Designing a minibinder for a bacterial HTH HARE-type domain-containing protein

The target is a bacterial HTH HARE-type domain-containing protein: MLTLHEAIAVVLREGAKTSRELADEINRRNLYRRKDGRPLPANQVSARIRAYGALFERKGKMIFLSQAL

The starting binder is: QITTILRTTATAAATAIAIAVRILRRLGRRAATILRRILRRILRTIVRTATRAIKRLDPKYAEEYIDEVENMAEDARTELDRRIREAEQQ

Co-folded model of the target and the binder:
């Protein structure tokens, strides 16, 4: 079972995406399950990216894995 | 700001996991039950503190941010469970 930031990283290794594209892909691939079973909304992806600012980089709408460690 | 609360929550949860993993490595599987209980208590405090701050700072969007904080806590519990299972299988 992946955490949400791990699931986001899995998808971003395959290419940069917007928060909406990340949510859609994570839901489609069932990479992350919310406690309540509801689909992952794009605003939750955005909030997690803000919380884990060391892992992710935003350029406009596009989100990338950070190269910093 | 909301970003600061979210980052503080993430950092606190990561620190709690790091400490729990250190204890698991020293005491082995025997510590698993107590570590789960301690982590749950620490995470409950983190969520309660973040929830209060979110409600003060952004009452209009508070529910969405509180939901994320609660999901961060659940992810941390899942991560500890994964680490304990890995230790039990070695």

All structures and outcomes here are computed, with effects on binding inferred from models of the complex and none measured.

1. The binder's Ile2, in helix 1, only grazes the target's Arg50, so what does p.Ile2Leu do? Predicted affinity falls, and the starting sequence remains the working design. Leu2 has no lasting contact with the target, and the binder's Leu6 loses its contact with target Ala51. The different side-chain shape may disturb how helix 1 sits.

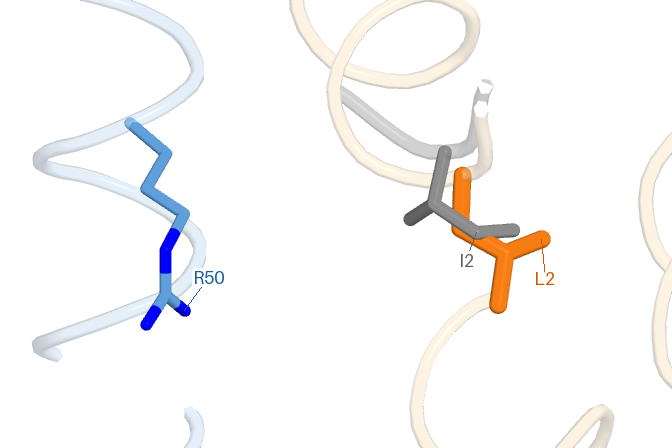
The change p.Ile2Leu beside target Arg50, with the old side chain in gray, the new one in orange and the target residue in blue. These views use one predicted model apiece and draw its polar contacts as dashes; a bond that most other predictions lack is treated as absent in the text.

2. In helix 3, the binder's Met72 rests against target Arg48. How does p.Met72Tyr fare? It lowers predicted affinity, so Met72 stays. The variant cannot be placed reliably on the target, which leaves its contacts unknown. Perhaps a flexible methionine fits beside the arginine where a rigid ring cannot.

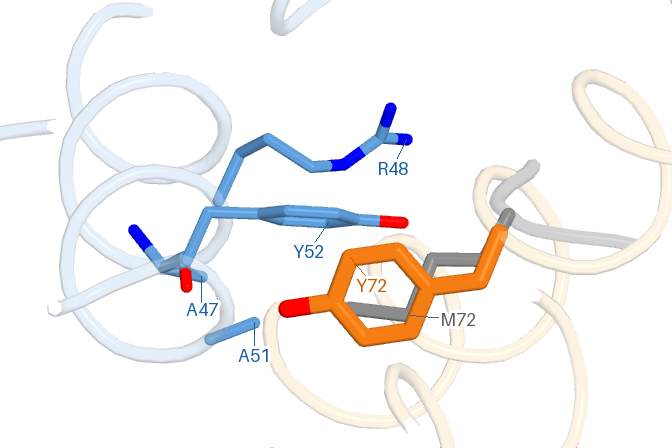
The change p.Met72Tyr, overlaid on the earlier pose, with target Ala47, Arg48, Ala51 and Tyr52.

3. What about p.Asp67Glu with p.Arg82Gln, both in helix 3? The binder's Asp67 forms a salt bridge with target Arg34, near the like-charged Asp36, while its Arg82 pairs with target Glu6 and hydrogen-bonds to the backbone of target Met1. Predicted affinity falls sharply, and neither change is kept. No dependable binding arrangement emerges. Losing the charge at position 82 could matter, as could lengthening the acid at 67, but their effects cannot be separated.

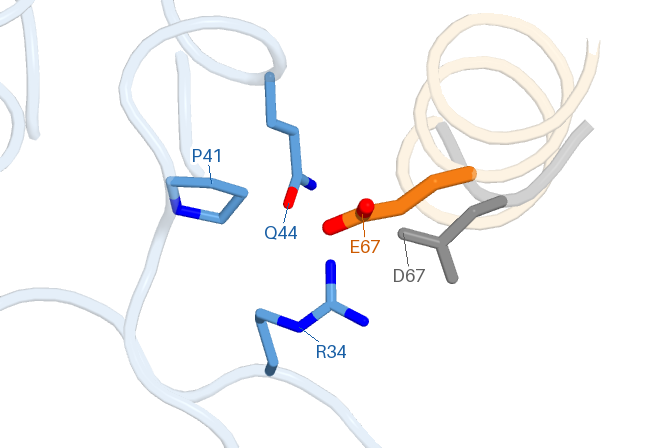
The change p.Asp67Glu, overlaid on the earlier pose, with target Arg34, Pro41 and Gln44.

4. What if the binder's Asp67, the partner of target Arg34, is replaced alone, by p.Asp67Pro? There is a large fall in predicted affinity, and Asp67 stays. The modelled complex is too uncertain to give contacts. Beyond removing the salt bridge, proline lacks the backbone hydrogen that a helix uses for bonding, so it probably distorts helix 3.

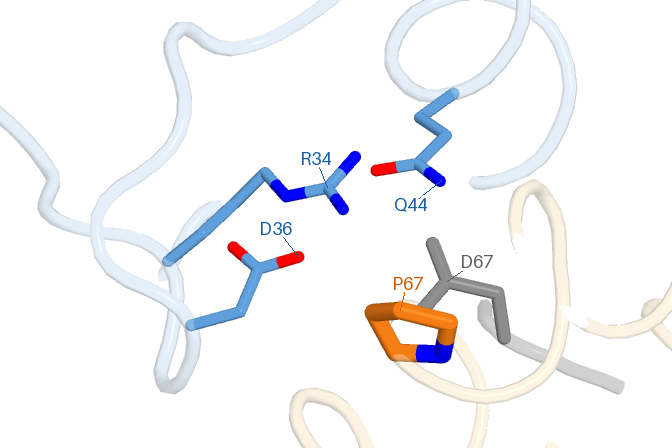
The change p.Asp67Pro with target Arg34, Asp36 and Gln44.

5. Back at the binder's Ile2, which just brushes target Arg50, what follows from p.Ile2Trp? Predicted affinity falls steeply, and the change is dropped. The binder has no well-defined placement. A bulky ring may crowd this end of helix 1, though the contacts do not explain why isoleucine outperforms both leucine and tryptophan.

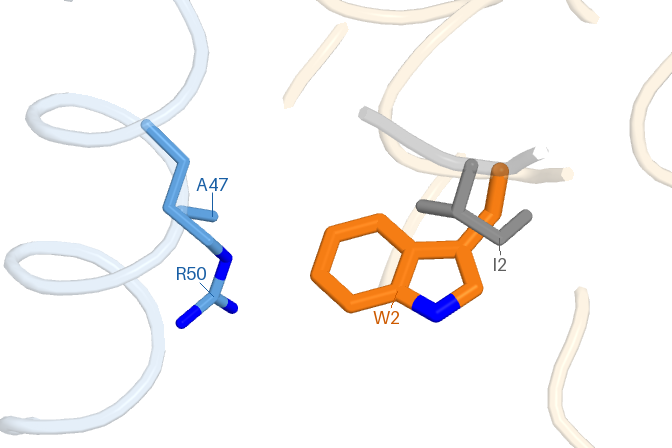
The change p.Ile2Trp with target Ala47 and Arg50.

6. How does the binder respond to p.Thr3Tyr with p.Asp75His? Its Thr3, in helix 1, touches and hydrogen-bonds to target Arg50. Its Asp75, in helix 3, lies against the target's Thr3 and Tyr32, hydrogen-bonds to that tyrosine and the target's Leu4 backbone, and forms a salt bridge with target Arg48. Predicted affinity falls a long way, and both changes are discarded. No trustworthy pose results. Rings probably fit poorly in place of these short polar groups, though either change could be responsible.

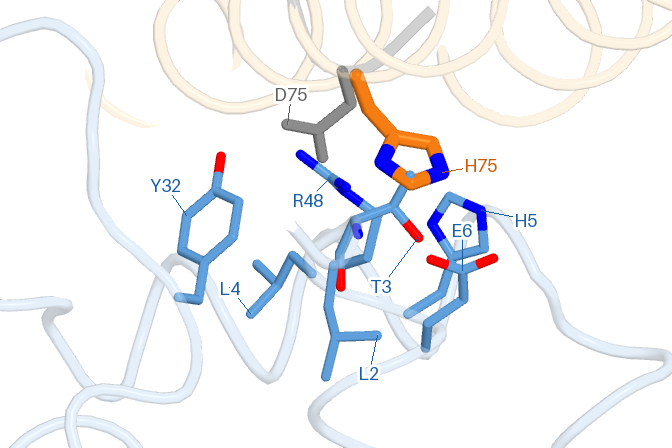
The change p.Asp75His, overlaid on the earlier pose, with target Leu2 through Glu6, Tyr32 and Arg48.

7. The binder's Glu64, in helix 3, hydrogen-bonds to target Asn43. What does p.Glu64Leu bring? Predicted affinity rises, and this variant becomes the working design. Leu64 lies against Asn43, while the binder's Thr3 loses its packing against target Arg50. An exposed hydrogen bond competes with water, so covering this spot with a nonpolar side chain may be worth more.

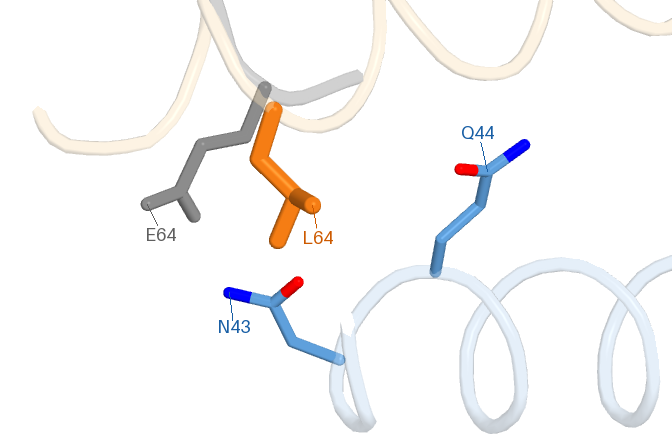
The change p.Glu64Leu with target Asn43 and Gln44.

8. With the binder's Leu64 against target Asn43 and its Asp67 paired with target Arg34, what comes of p.Leu64Phe plus p.Asp67Ala? Predicted affinity holds about level, and the working design stands. Phe64 spreads over target Asn43, Gln44 and Ala47, while Ala67 has no steady partner. The binder also loses packing between its Glu68 and target Ala47 and Arg48, and between its Glu74 and target Lys35. Gains and losses may cancel, and the salt bridge to Arg34 appears dispensable, at least alongside Phe64.

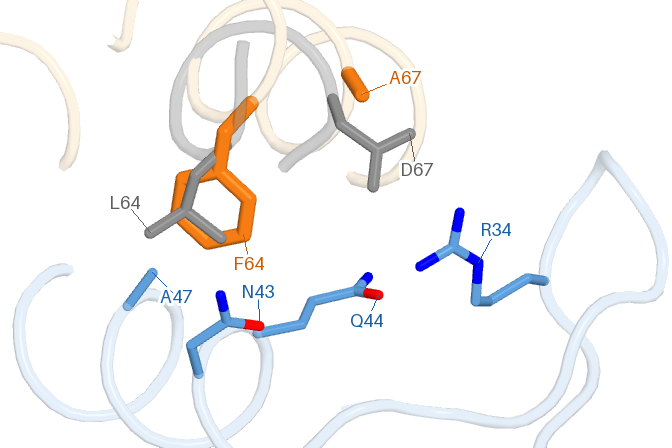
The changes p.Leu64Phe and p.Asp67Ala with target Arg34, Asn43, Gln44 and Ala47.

9. The binder's Arg41, in helix 2, has no regular target contact, and its Glu74, in helix 3, leans on target Lys35. What happens with p.Arg41Thr and p.Glu74Tyr together? The pair raises predicted affinity, and both enter the working design. Thr41 still has no partner, but Tyr74 lies against target Arg34 and Lys35. An aromatic ring suits the long hydrocarbon stems of these residues, making tyrosine the likelier contributor, although neither change is tested alone.

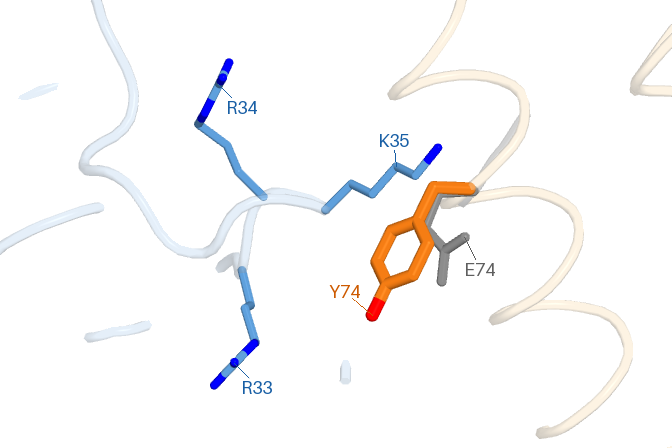
The change p.Glu74Tyr with target Arg33, Arg34 and Lys35.

10. What of p.Leu6Phe with p.Asp75Lys? The binder's Leu6, in helix 1, covers target Ala47 and Ala51, and its Asp75 engages the target's Thr3, Leu4, Tyr32 and Arg48. Predicted affinity falls heavily, so neither is carried forward. The model offers no reliable arrangement. Lysine would bring a positive charge near Arg48, and phenylalanine may be too large over the alanines, but the share of each is unknown.

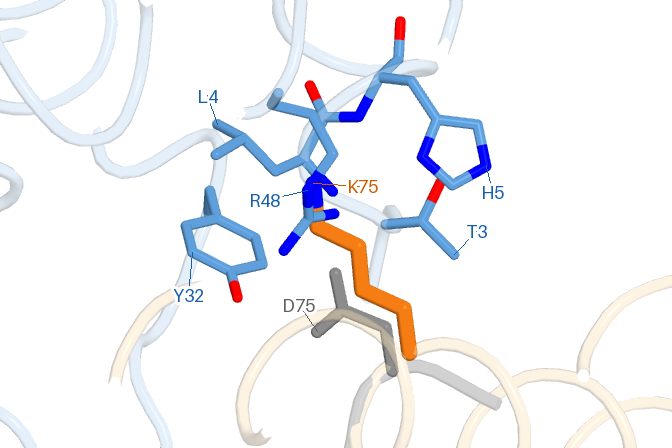
The change p.Asp75Lys, overlaid on the earlier pose, with target Thr3, Leu4, His5, Tyr32 and Arg48.

11. The binder's Ala14, further along helix 1, makes no lasting contact with the target. What is the effect of p.Ala14Glu? Predicted affinity rises, and Glu14 joins the working design. It hydrogen-bonds to target His5 and Tyr52 and rests against that tyrosine, while the binder's Ala10 regains a contact with target Ala51 seen at the start. The longer side chain seems to reach polar groups that alanine cannot, extending the interface.

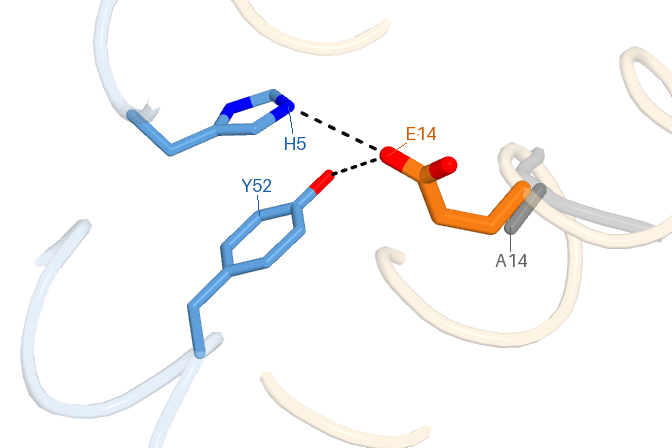
The change p.Ala14Glu with target His5 and Tyr52.

12. In helix 2, the binder's Lys55 has no steady target partner, so how does p.Lys55Arg turn out? Predicted affinity is essentially unchanged, and Lys55 stays. Arg55 finds no partner either. Exchanging one positive side chain for another outside the interface presumably alters little that the target encounters.

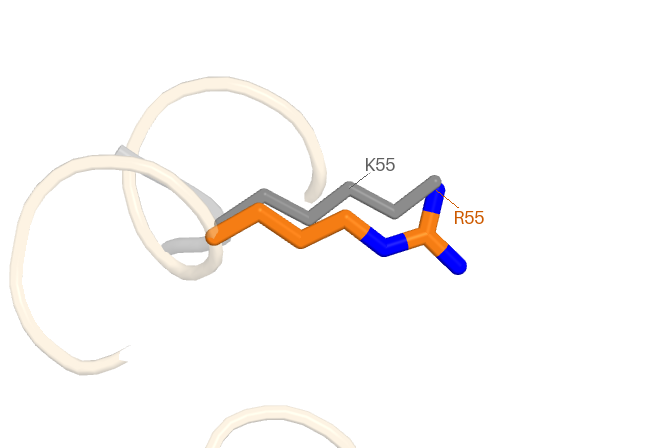
The change p.Lys55Arg, with no target residue near enough to be drawn.

13. The binder's Leu64 sits against target Asn43. Where does p.Leu64Met lead? It leaves predicted affinity about where it is, and the working design keeps leucine. Met64 also touches Asn43. Elsewhere, the binder's Glu68 gains packing against target Gln44, and its Tyr74 loses contact with target Arg34. Either nonpolar side chain appears able to cover this spot.

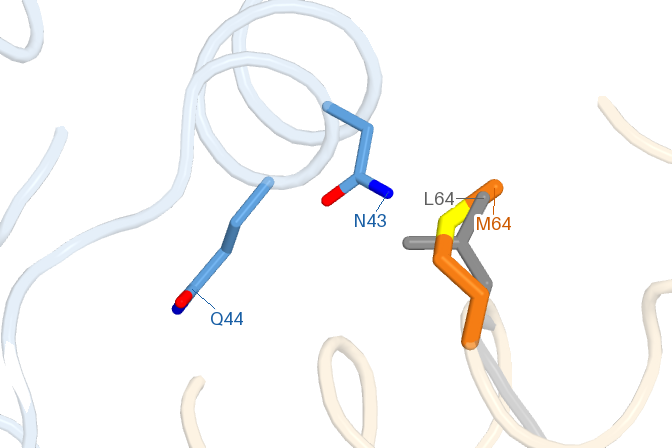
The change p.Leu64Met with target Asn43 and Gln44.

14. In helix 1, the binder's Ala10 meets target Ala51 and Tyr52. What does p.Ala10Arg do there? Predicted affinity falls, and alanine is retained. Arg10 hydrogen-bonds to the Ala51 backbone and touches Tyr52, but the binder's Glu14 loses its bond to target His5 and its packing against Tyr52. The long arginine probably gains its contacts at its neighbour's expense.

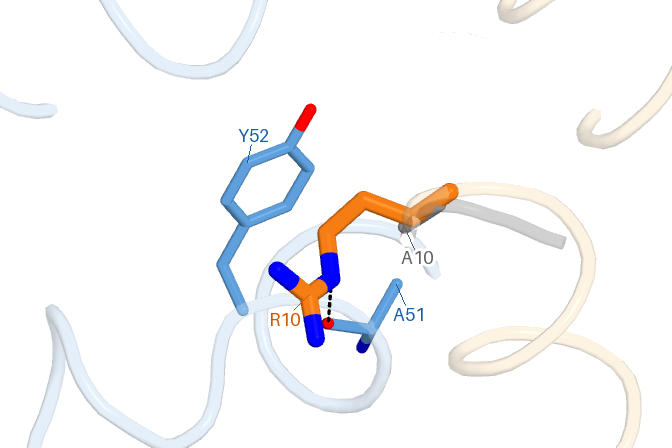
The change p.Ala10Arg with target Ala51 and Tyr52.

15. In helix 3, the binder's Tyr65 hydrogen-bonds to target Arg50, and its Tyr74 lies along target Arg34 and Lys35. How do p.Tyr65Glu and p.Tyr74Glu fare together? The fall in predicted affinity is large, and both tyrosines stay. Glu65 has no steady contact. Glu74 now hydrogen-bonds to target Gln44, touches target Ala47 and Arg48, and forms a salt bridge with that arginine, the role the binder's Glu68 has in the working design. The binder's Leu6 and Arg7 lose target Ala51, and its Glu14 loses the bond to target His5. This suggests that the binder has shifted. Earlier designs accommodate Glu74, so the cause may be the loss of Tyr65 or the combination.

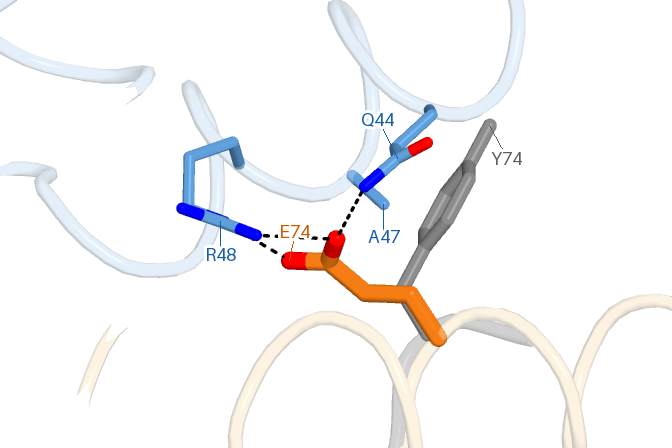
The change p.Tyr74Glu, with the old binder overlaid on the new pose, beside target Gln44, Ala47 and Arg48.

16. The binder's Ala20, in helix 1, has no regular contact with the target. What follows from p.Ala20Leu? Predicted affinity hardly moves, and the change is not adopted. Leu20 makes no lasting contact either, so its added nonpolar surface apparently lies beyond the target's reach.

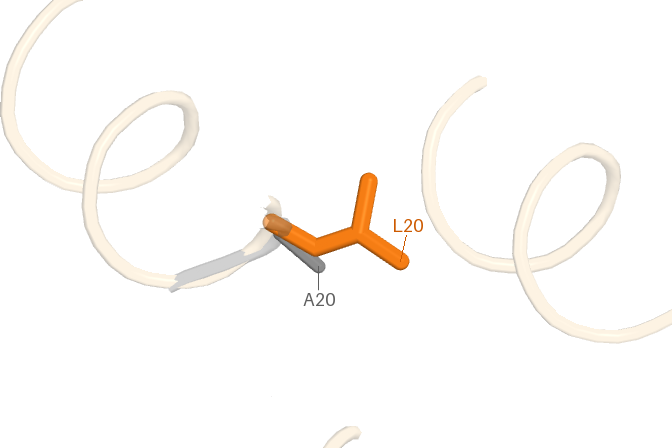
The change p.Ala20Leu, with no target residue near enough to be drawn.

17. The binder's Asp75 touches target Thr3 and bonds to the target's Leu4 backbone, Tyr32 and Arg48. What happens with p.Asp75Ile alone? Predicted affinity falls sharply, and aspartate stays. The variant cannot be positioned with any certainty. Isoleucine's side chain offers neither charge nor hydrogen bonds, which probably leaves this polar site unsatisfied. Losing Asp75 could likewise account for the falls in the paired variants with histidine or lysine here.

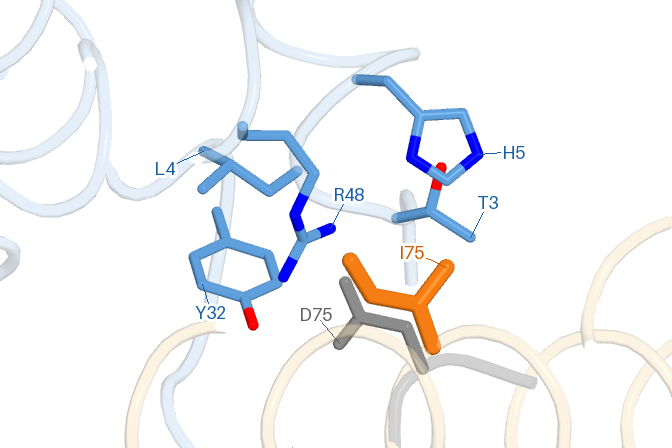
The change p.Asp75Ile, overlaid on the earlier pose, with target Thr3, Leu4, His5, Tyr32 and Arg48.

18. The binder's Asp81, in helix 3, has no steady target partner. What does the charge reversal p.Asp81Arg do? Predicted affinity stays much the same, and Asp81 is kept. Arg81 also makes no lasting contact, suggesting that charge matters little at this position, even on a helix that binds.

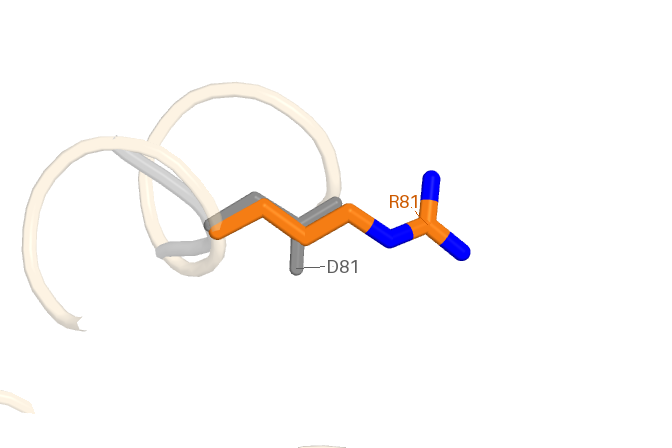
The change p.Asp81Arg, with no target residue near enough to be drawn.

The best design overall carries p.Ala14Glu, p.Arg41Thr, p.Glu64Leu and p.Glu74Tyr. Its predicted affinity is far above that of the starting binder, and its interface is modelled with confidence.

Its sequence is: QITTILRTTATAAETAIAIAVRILRRLGRRAATILRRILRTILRTIVRTATRAIKRLDPKYAELYIDEVENMAYDARTELDRRIREAEQQ

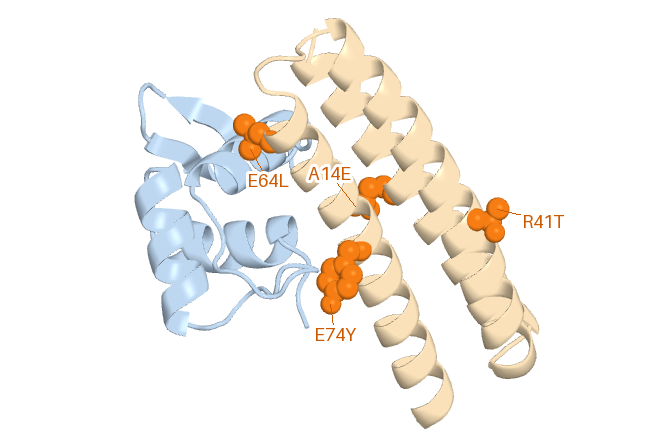
The whole final complex, with the target in pale blue, the binder in pale orange and the side chains that differ from the start as orange spheres.

What, then, does this target want from a binder? The predictions favor an interface built from helices 1 and 3. On helix 3, the clearest preference is for Asp75, a short acid that meets the target's Leu4 backbone, Tyr32 and Arg48. The favored design also pairs binder Glu68 with target Arg48, binder Arg82 with target Glu6, and binder Asp67 with target Arg34, though none of these pairs is shown to be essential. Around them, the predictions favor a nonpolar side chain at binder position 64, methionine over tyrosine at 72, and probably tyrosines at 65 and 74, where the evidence comes from paired changes.

On helix 1, they favor isoleucine at 2, a small residue at 10, and a glutamate at 14 that reaches target His5 and Tyr52. The binder's Thr3, Leu6 and Arg7 complete this face against target Ala47, Arg50 and Ala51. The predictions argue against replacing Asp75, putting proline within helix 3, or adding bulk at binder positions 2, 10 and 72, and they show little to gain from changes that still make no contact, as at 20, 55 and 81.